The target is a NUDIX domain-containing protein from Sulfobacillus.

Target sequence: MKPPVAKGTIQCPDLSGRLGTYDAKEVRFRPAAYGLLVRNGQLLMARSRFTGLWDFPGGGVEPFELLPEGMAREFQEETGLNVAVGSLLHVADGFIAMFGHPFHSLRFYYRCQLTDTSSDQLVHDPGEVTELRWWPLDEAPVYAMHSSDRDALNHLQATLS

Starting minibinder: MQTLEEAIEQLFELMDEQSYYLSDKIQQEIVDKVEYLKKYASEEEAYREVRDLIDEMYIVAKI

Predicted structure:
């Protein structure tokens, strides 16, 4: 059996969606984990300062963290809420160029539940998030979400029906 | 109102927080770009470019 042939180049969109060509050997994995928290039929979402789109609290997972650990840490940093991580709902990936270099984004979506009733006040980081809002599930802002986030929402809704 | 120096400090703090994902090469290229901007660009252009890098750093932290 022959060893796989190394890929020489890869096309990645940058943040504006413009495709560029990059050395495949320079691709670095970027894992991130997000939490879908439902409370009283409502889903907590965060509006990105940079895209204006609604996403789920969470973010990059450090190399020394397990996925649930990073998800809970980022969730708390973005919302002030402590959550217990539940089932994995969806995994998506894609290539994106940032700082002129290619990344392989890996996005893990977990269902989660609130663990600390004494900390139900939302506190967001204004550098990343302009608004935190509880959305009724049937009114989630699907036209203002990335497709991978919509897919995760669809999986969540399938588990609740 | 943020100054150029304050923006540069913010950028480097964010870069340090993301150092596990940004190779030494990427980090050095960002440093070199900032030094170029300080030396050759107008203050307004340098500020705009540094703010764009800060925005990219926040996006990296999220994805």

All structures and binding effects here come from computation, and none has been measured.

## Candidate 1

With L22G and Y58D in place, the binder is predicted to underperform the incumbent, here the starting design. No reliable pose emerges. In the incumbent, loop residue Leu22 packs against target Phe99, while Tyr58 in helix 3 lies against target Phe50 and Glu128. Glycine gives up a hydrophobic contact and aspartate could repel Glu128, so either might be responsible.

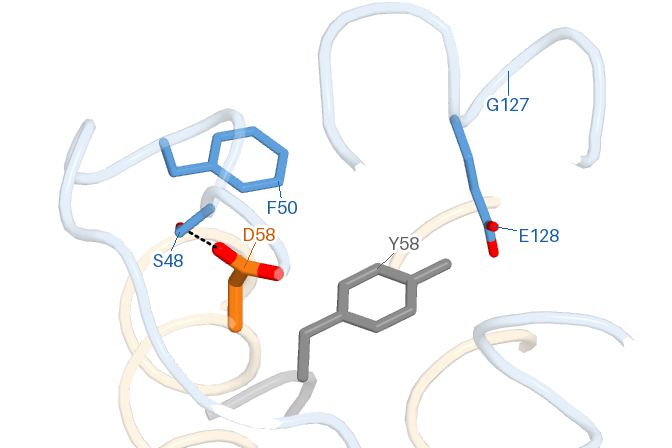
Y58D near target Phe50 and Glu128, with the old side chain gray, the new one orange and target residues blue. In every panel, a dashed line is a polar contact in that particular model; the text follows the consensus of the predictions, so the two can differ.

## Candidate 2

The M57I/Y58W variant, set against the incumbent, is a far weaker binder in the prediction. Its placement is uncertain. Binder Met57, in helix 3, normally rests on target Phe99. Isoleucine is hydrophobic too, but branches near the backbone and may fit differently, while tryptophan may crowd the space beside target Phe50.

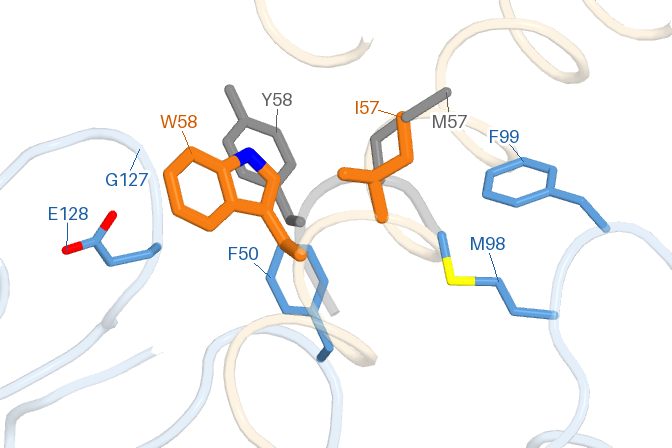
Y58W and M57I with target Phe50, Met98, Phe99 and Glu128.

## Candidate 3

Engineered into the incumbent, L53W and M57Q sharply loosen predicted binding. Both original helix 3 side chains touch target Phe99. A bulky ring and a polar amide could each disturb that packing, though there is no trustworthy pose to check.

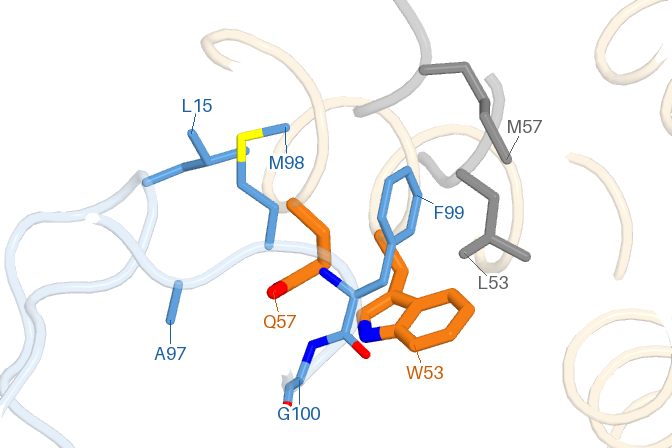
M57Q and L53W overlaid on the earlier design's pose, near target Met98 and Phe99.

## Candidate 4

Given E56Q and I59K, the binder is expected to bind much less readily, and no dependable complex results. In helix 3, Glu56 packs on target Leu15 and Phe99 and hydrogen-bonds to the Phe99 backbone. Binder Ile59 sits among target Leu15, Phe50 and Met98. A charge in that greasy patch looks costly, but the amide at 56 could also weaken the hydrogen bond.

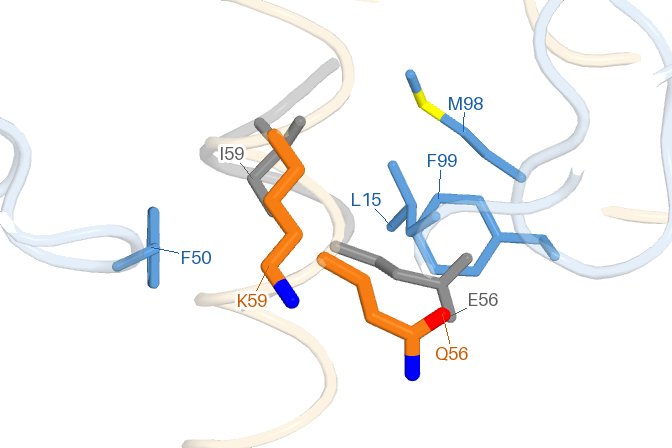
E56Q and I59K with target Leu15, Phe50, Met98 and Phe99.

## Candidate 5

Under Y20E and L53F, modelled binding is far worse. The pose is unresolved. Tyr20 in helix 1 lies against target Pro63 and Phe64, and glutamate would replace its ring with a negative charge near target Glu62. Phenylalanine at 53 also reshapes the contact with target Phe99, so the cause stays open.

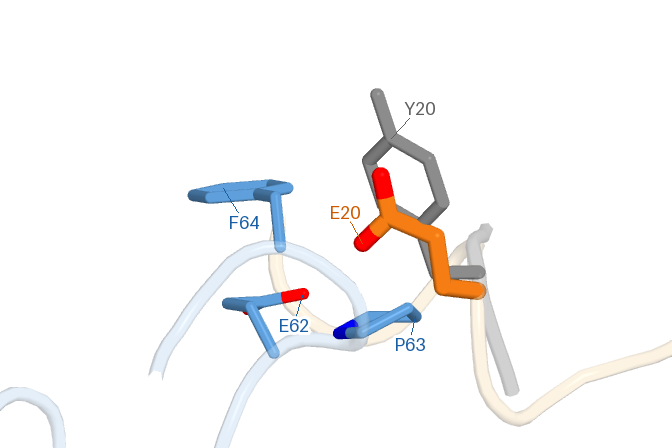
Y20E beside target Glu62, Pro63 and Phe64.

## Candidate 6

With Y21G and A61Q in place, the binder is predicted to outbind the incumbent. Tyr21 in helix 1 hydrogen-bonds to target Arg28, Arg30 and the Val61 and Glu62 backbone, and packs against Pro31 and Pro63, among others. Gly21 merely grazes target Arg30 and Phe103, although binder Tyr20 picks up target Glu62.

In helix 3, Gln61 keeps alanine's backbone hydrogen bond to target Gly60 but loses the one to Arg30. With so much contact gone, the contacts do not explain the gain. Both substitutions carry forward into the new incumbent.

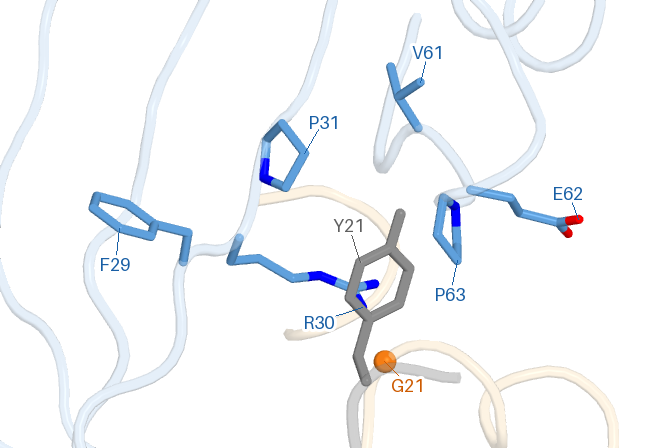
Y21G with target Arg30, Pro31, Val61, Glu62 and Pro63.

## Candidate 7

The G21Y/Y58K variant is computed to be a weaker binder than the incumbent. The restored Tyr21 packs on target Arg30, Pro31 and Pro63 and hydrogen-bonds to the Val61 backbone, while binder Tyr20 loses target Glu62. Lys58 keeps target Phe50 but no longer touches Glu128, and binder Lys25 gains target His101. This exchange of contacts identifies no clear culprit.

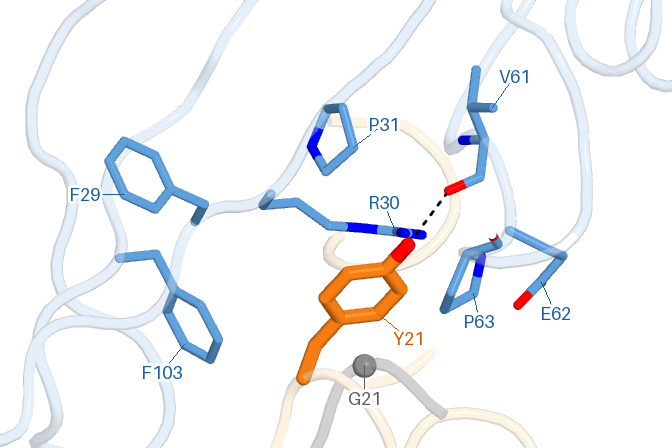
G21Y with target Arg30, Pro31, Val61 and Pro63.

## Candidate 8

Introduced into the incumbent, Y20F and L53Q greatly loosen predicted binding. The binder cannot be placed with confidence. Phenylalanine removes only the hydroxyl from the ring that meets target Glu62 and Pro63. Glutamine makes a hydrophobic contact with target Phe99 polar, which seems the larger chemical change, but neither is tested alone.

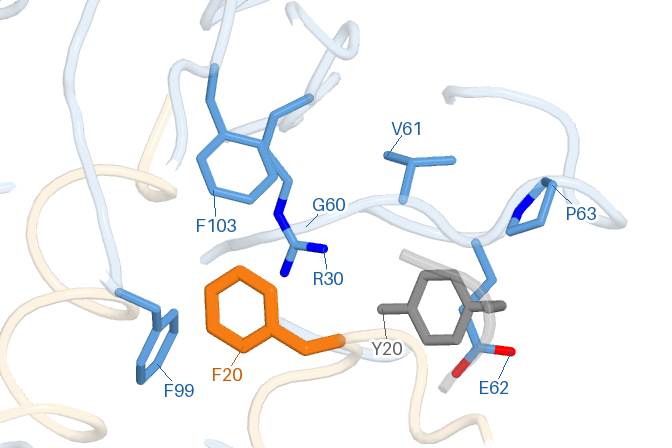
Y20F overlaid on the earlier design's pose, near target Glu62 and Pro63.

## Candidate 9

Carrying Y20I and Y58L, the binder is expected to engage the target far less readily. Again the pose is doubtful. Two tyrosines, one against target Glu62 and Pro63 and the other against Phe50 and Glu128, become shorter aliphatic residues. Hydrophobicity alone apparently cannot replace their reach or shape at one or both sites.

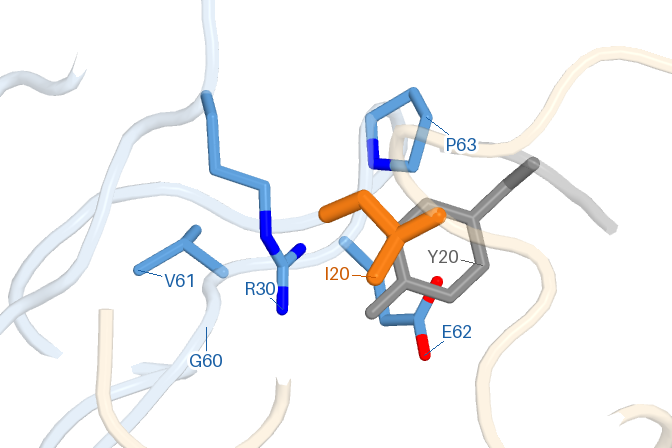
Y20I near target Val61, Glu62 and Pro63.

## Candidate 10

Under M57L and K62T, predicted binding is much worse, with no credible pose. Lys62, at the end of helix 3, forms salt bridges with target Asp55 and Glu78, packs on Tyr34 and hydrogen-bonds to the Phe56 and Gly58 backbone. Threonine has neither the length nor the charge for that job. This is a plausible cause, although leucine at 57 also alters the packing on target Phe99.

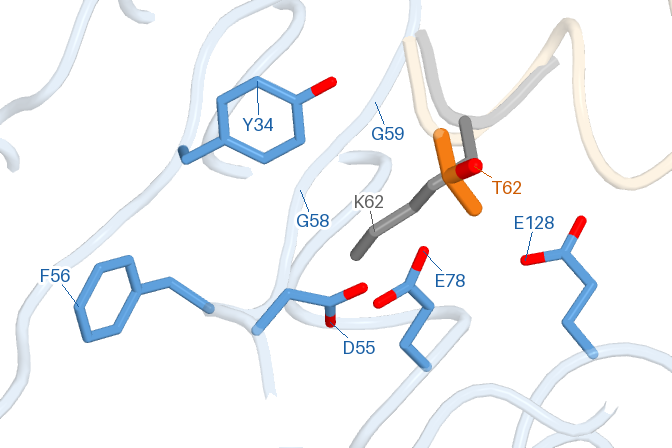
K62T with target Tyr34, Asp55, Phe56, Gly58 and Glu78.

## Candidate 11

With Y20N and L22I in place, the modelled binder appears to underperform the incumbent. Ile22 still packs on target Phe99, as leucine does. Asn20, however, only brushes target Glu62 and loses Pro63. The missing ring surface is the more visible explanation, though it is not isolated.

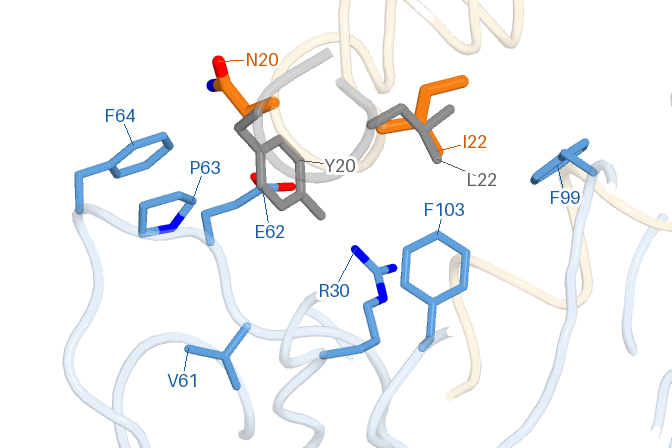
Y20N and L22I with target Glu62, Pro63 and Phe99.

## Candidate 12

The L53Q/Y58L variant, compared with the incumbent, is a far weaker predicted binder. It finds no convincing placement. Glutamine again puts a polar group by target Phe99, and leucine shortens the side chain by target Phe50 and Glu128. Each has appeared in another poorly faring pair, so they cannot be separated.

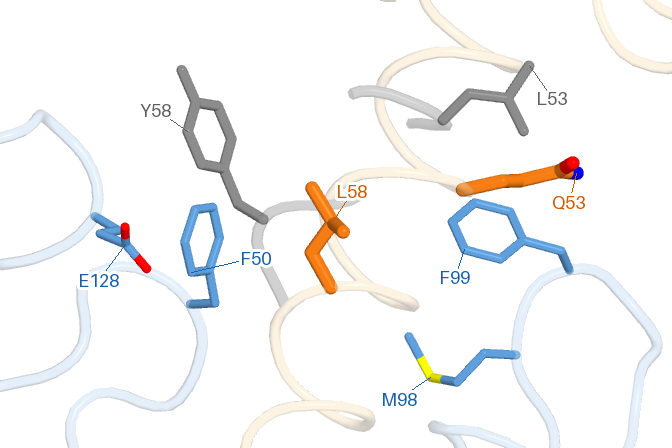
Y58L and L53Q overlaid on the earlier design's pose, near target Phe50, Phe99 and Glu128.

## Candidate 13

Built into the incumbent, Y58K and V60F greatly tighten predicted binding. Phe60 in helix 3 keeps valine's backbone hydrogen bond to target Arg30 and its packing on Arg30, Met98 and Phe99, and also reaches Phe103. Lys58 retains target Phe50 and gives up Glu128. In helix 2, Ile26 gains target Phe103, Lys25 packs on target His101, and Glu29 hydrogen-bonds to that histidine. Binder Leu53 leaves target Phe99.

The larger ring probably fills this aromatic patch better. Y58K also appeared in the weaker candidate 7, which points toward V60F without proving it. Both substitutions enter the new incumbent.

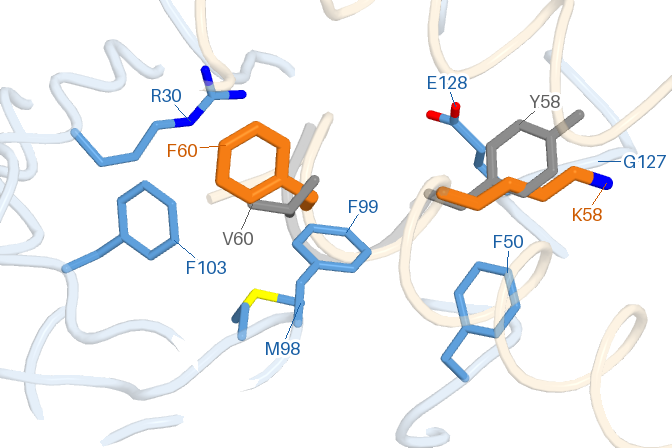
V60F and Y58K with target Arg30, Phe50, Met98, Phe99 and Phe103.

## Candidate 14

With G21Y and Y40N added, the binder is expected to bind about as before. Tyr21 again packs along target Arg30, Pro31 and Val61 through Pro63, with a hydrogen bond to the Val61 backbone. Binder Gln18 also bonds to target Arg30. Position 40, in helix 2, has no lasting target contact with either side chain. The added contacts bring no clear net benefit, and the incumbent stays.

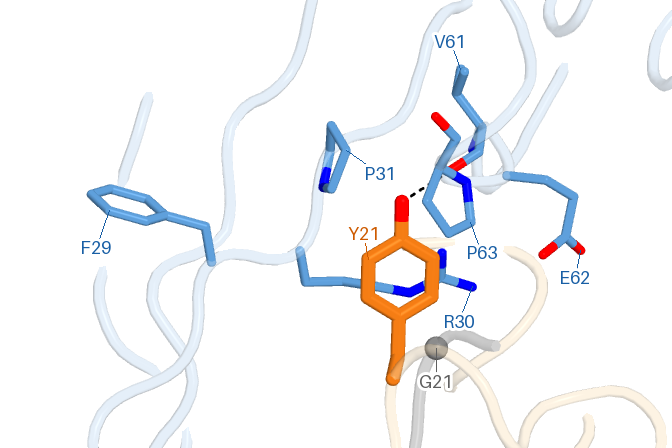
G21Y beside target Arg30, Pro31, Val61, Glu62 and Pro63.

## Candidate 15

Under K25E and Q61K, predicted binding is essentially unaffected. Glu25 still packs on target His101 but loses lysine's salt bridge to target Glu26, and binder Ser23 leaves target Arg28. Lys61 keeps the backbone bond to target Gly60 and adds salt bridges to Glu74 and Glu77. The gains and losses may cancel, or these charge pairs may simply matter little. Neither substitution is kept.

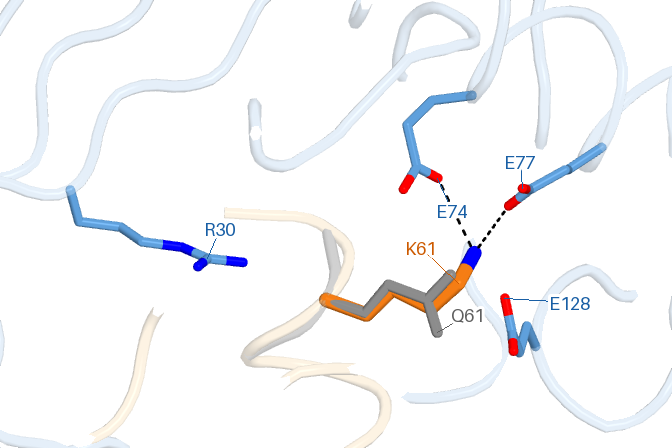
Q61K with target Arg30, Glu74 and Glu77.

## Candidate 16

With I30T and F60M in place, the binder is predicted to fall far short of the incumbent. Ile30 in helix 2 packs on target Phe99, whereas the smaller, polar threonine makes no persistent contact. Met60 touches the same target residues as phenylalanine, but a flexible chain may fill the space less well than a ring. Either change could account for the drop.

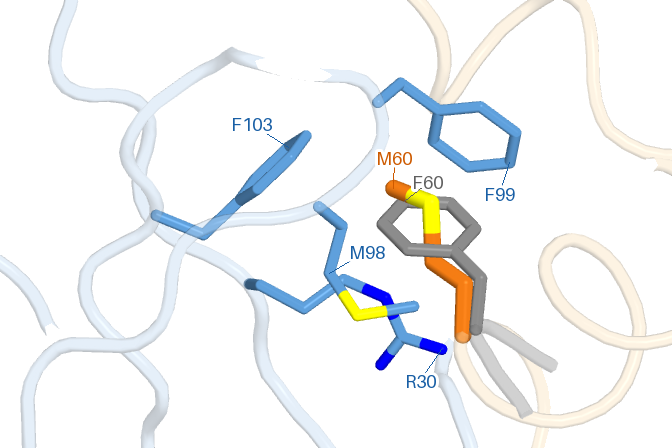
F60M with target Arg30, Met98, Phe99 and Phe103.

## What the predictions favor

The best design overall is candidate 13, which carries Y21G, Y58K, V60F and A61Q. It has a confidently modelled interface and is predicted to bind far better than the start.

Final sequence: MQTLEEAIEQLFELMDEQSYGLSDKIQQEIVDKVEYLKKYASEEEAYREVRDLIDEMKIFQKI

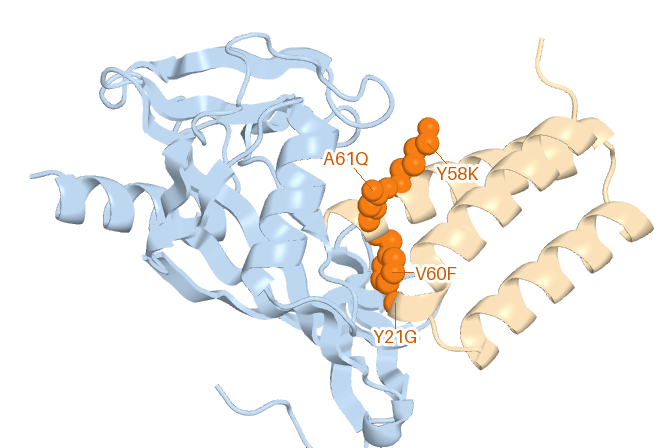
The final complex, with the target pale blue, the binder pale orange and side chains that differ from the start as orange spheres.

Because every candidate pairs two substitutions, single-position preferences are inferences. The predictions favor hydrophobic cover around target Phe99, supplied by binder Leu22, Ile26, Ile30, Met57 and an aromatic Phe60 that also reaches target Phe103. Binder Ile59 covers target Leu15, Phe50 and Met98, with Glu56 bonding to the target Phe99 backbone alongside it.

They also favor a long, positive side chain at binder position 62 for target Asp55 and Glu78, with backbone hydrogen bonds from binder residues 60 to 63 anchoring the C-terminus. Tyrosine at 20, against target Pro63, is worth retaining, as is leucine at 53, since every pair replacing either fares worse.

There is more freedom at binder position 21, which accommodates glycine or tyrosine, and at 61, which takes glutamine or lysine. Position 58, beside target Phe50, accepts tyrosine or, alongside Phe60, lysine. The predictions discourage aspartate, leucine or tryptophan there, polar or charged replacements in the hydrophobic patch, and shortening Lys62.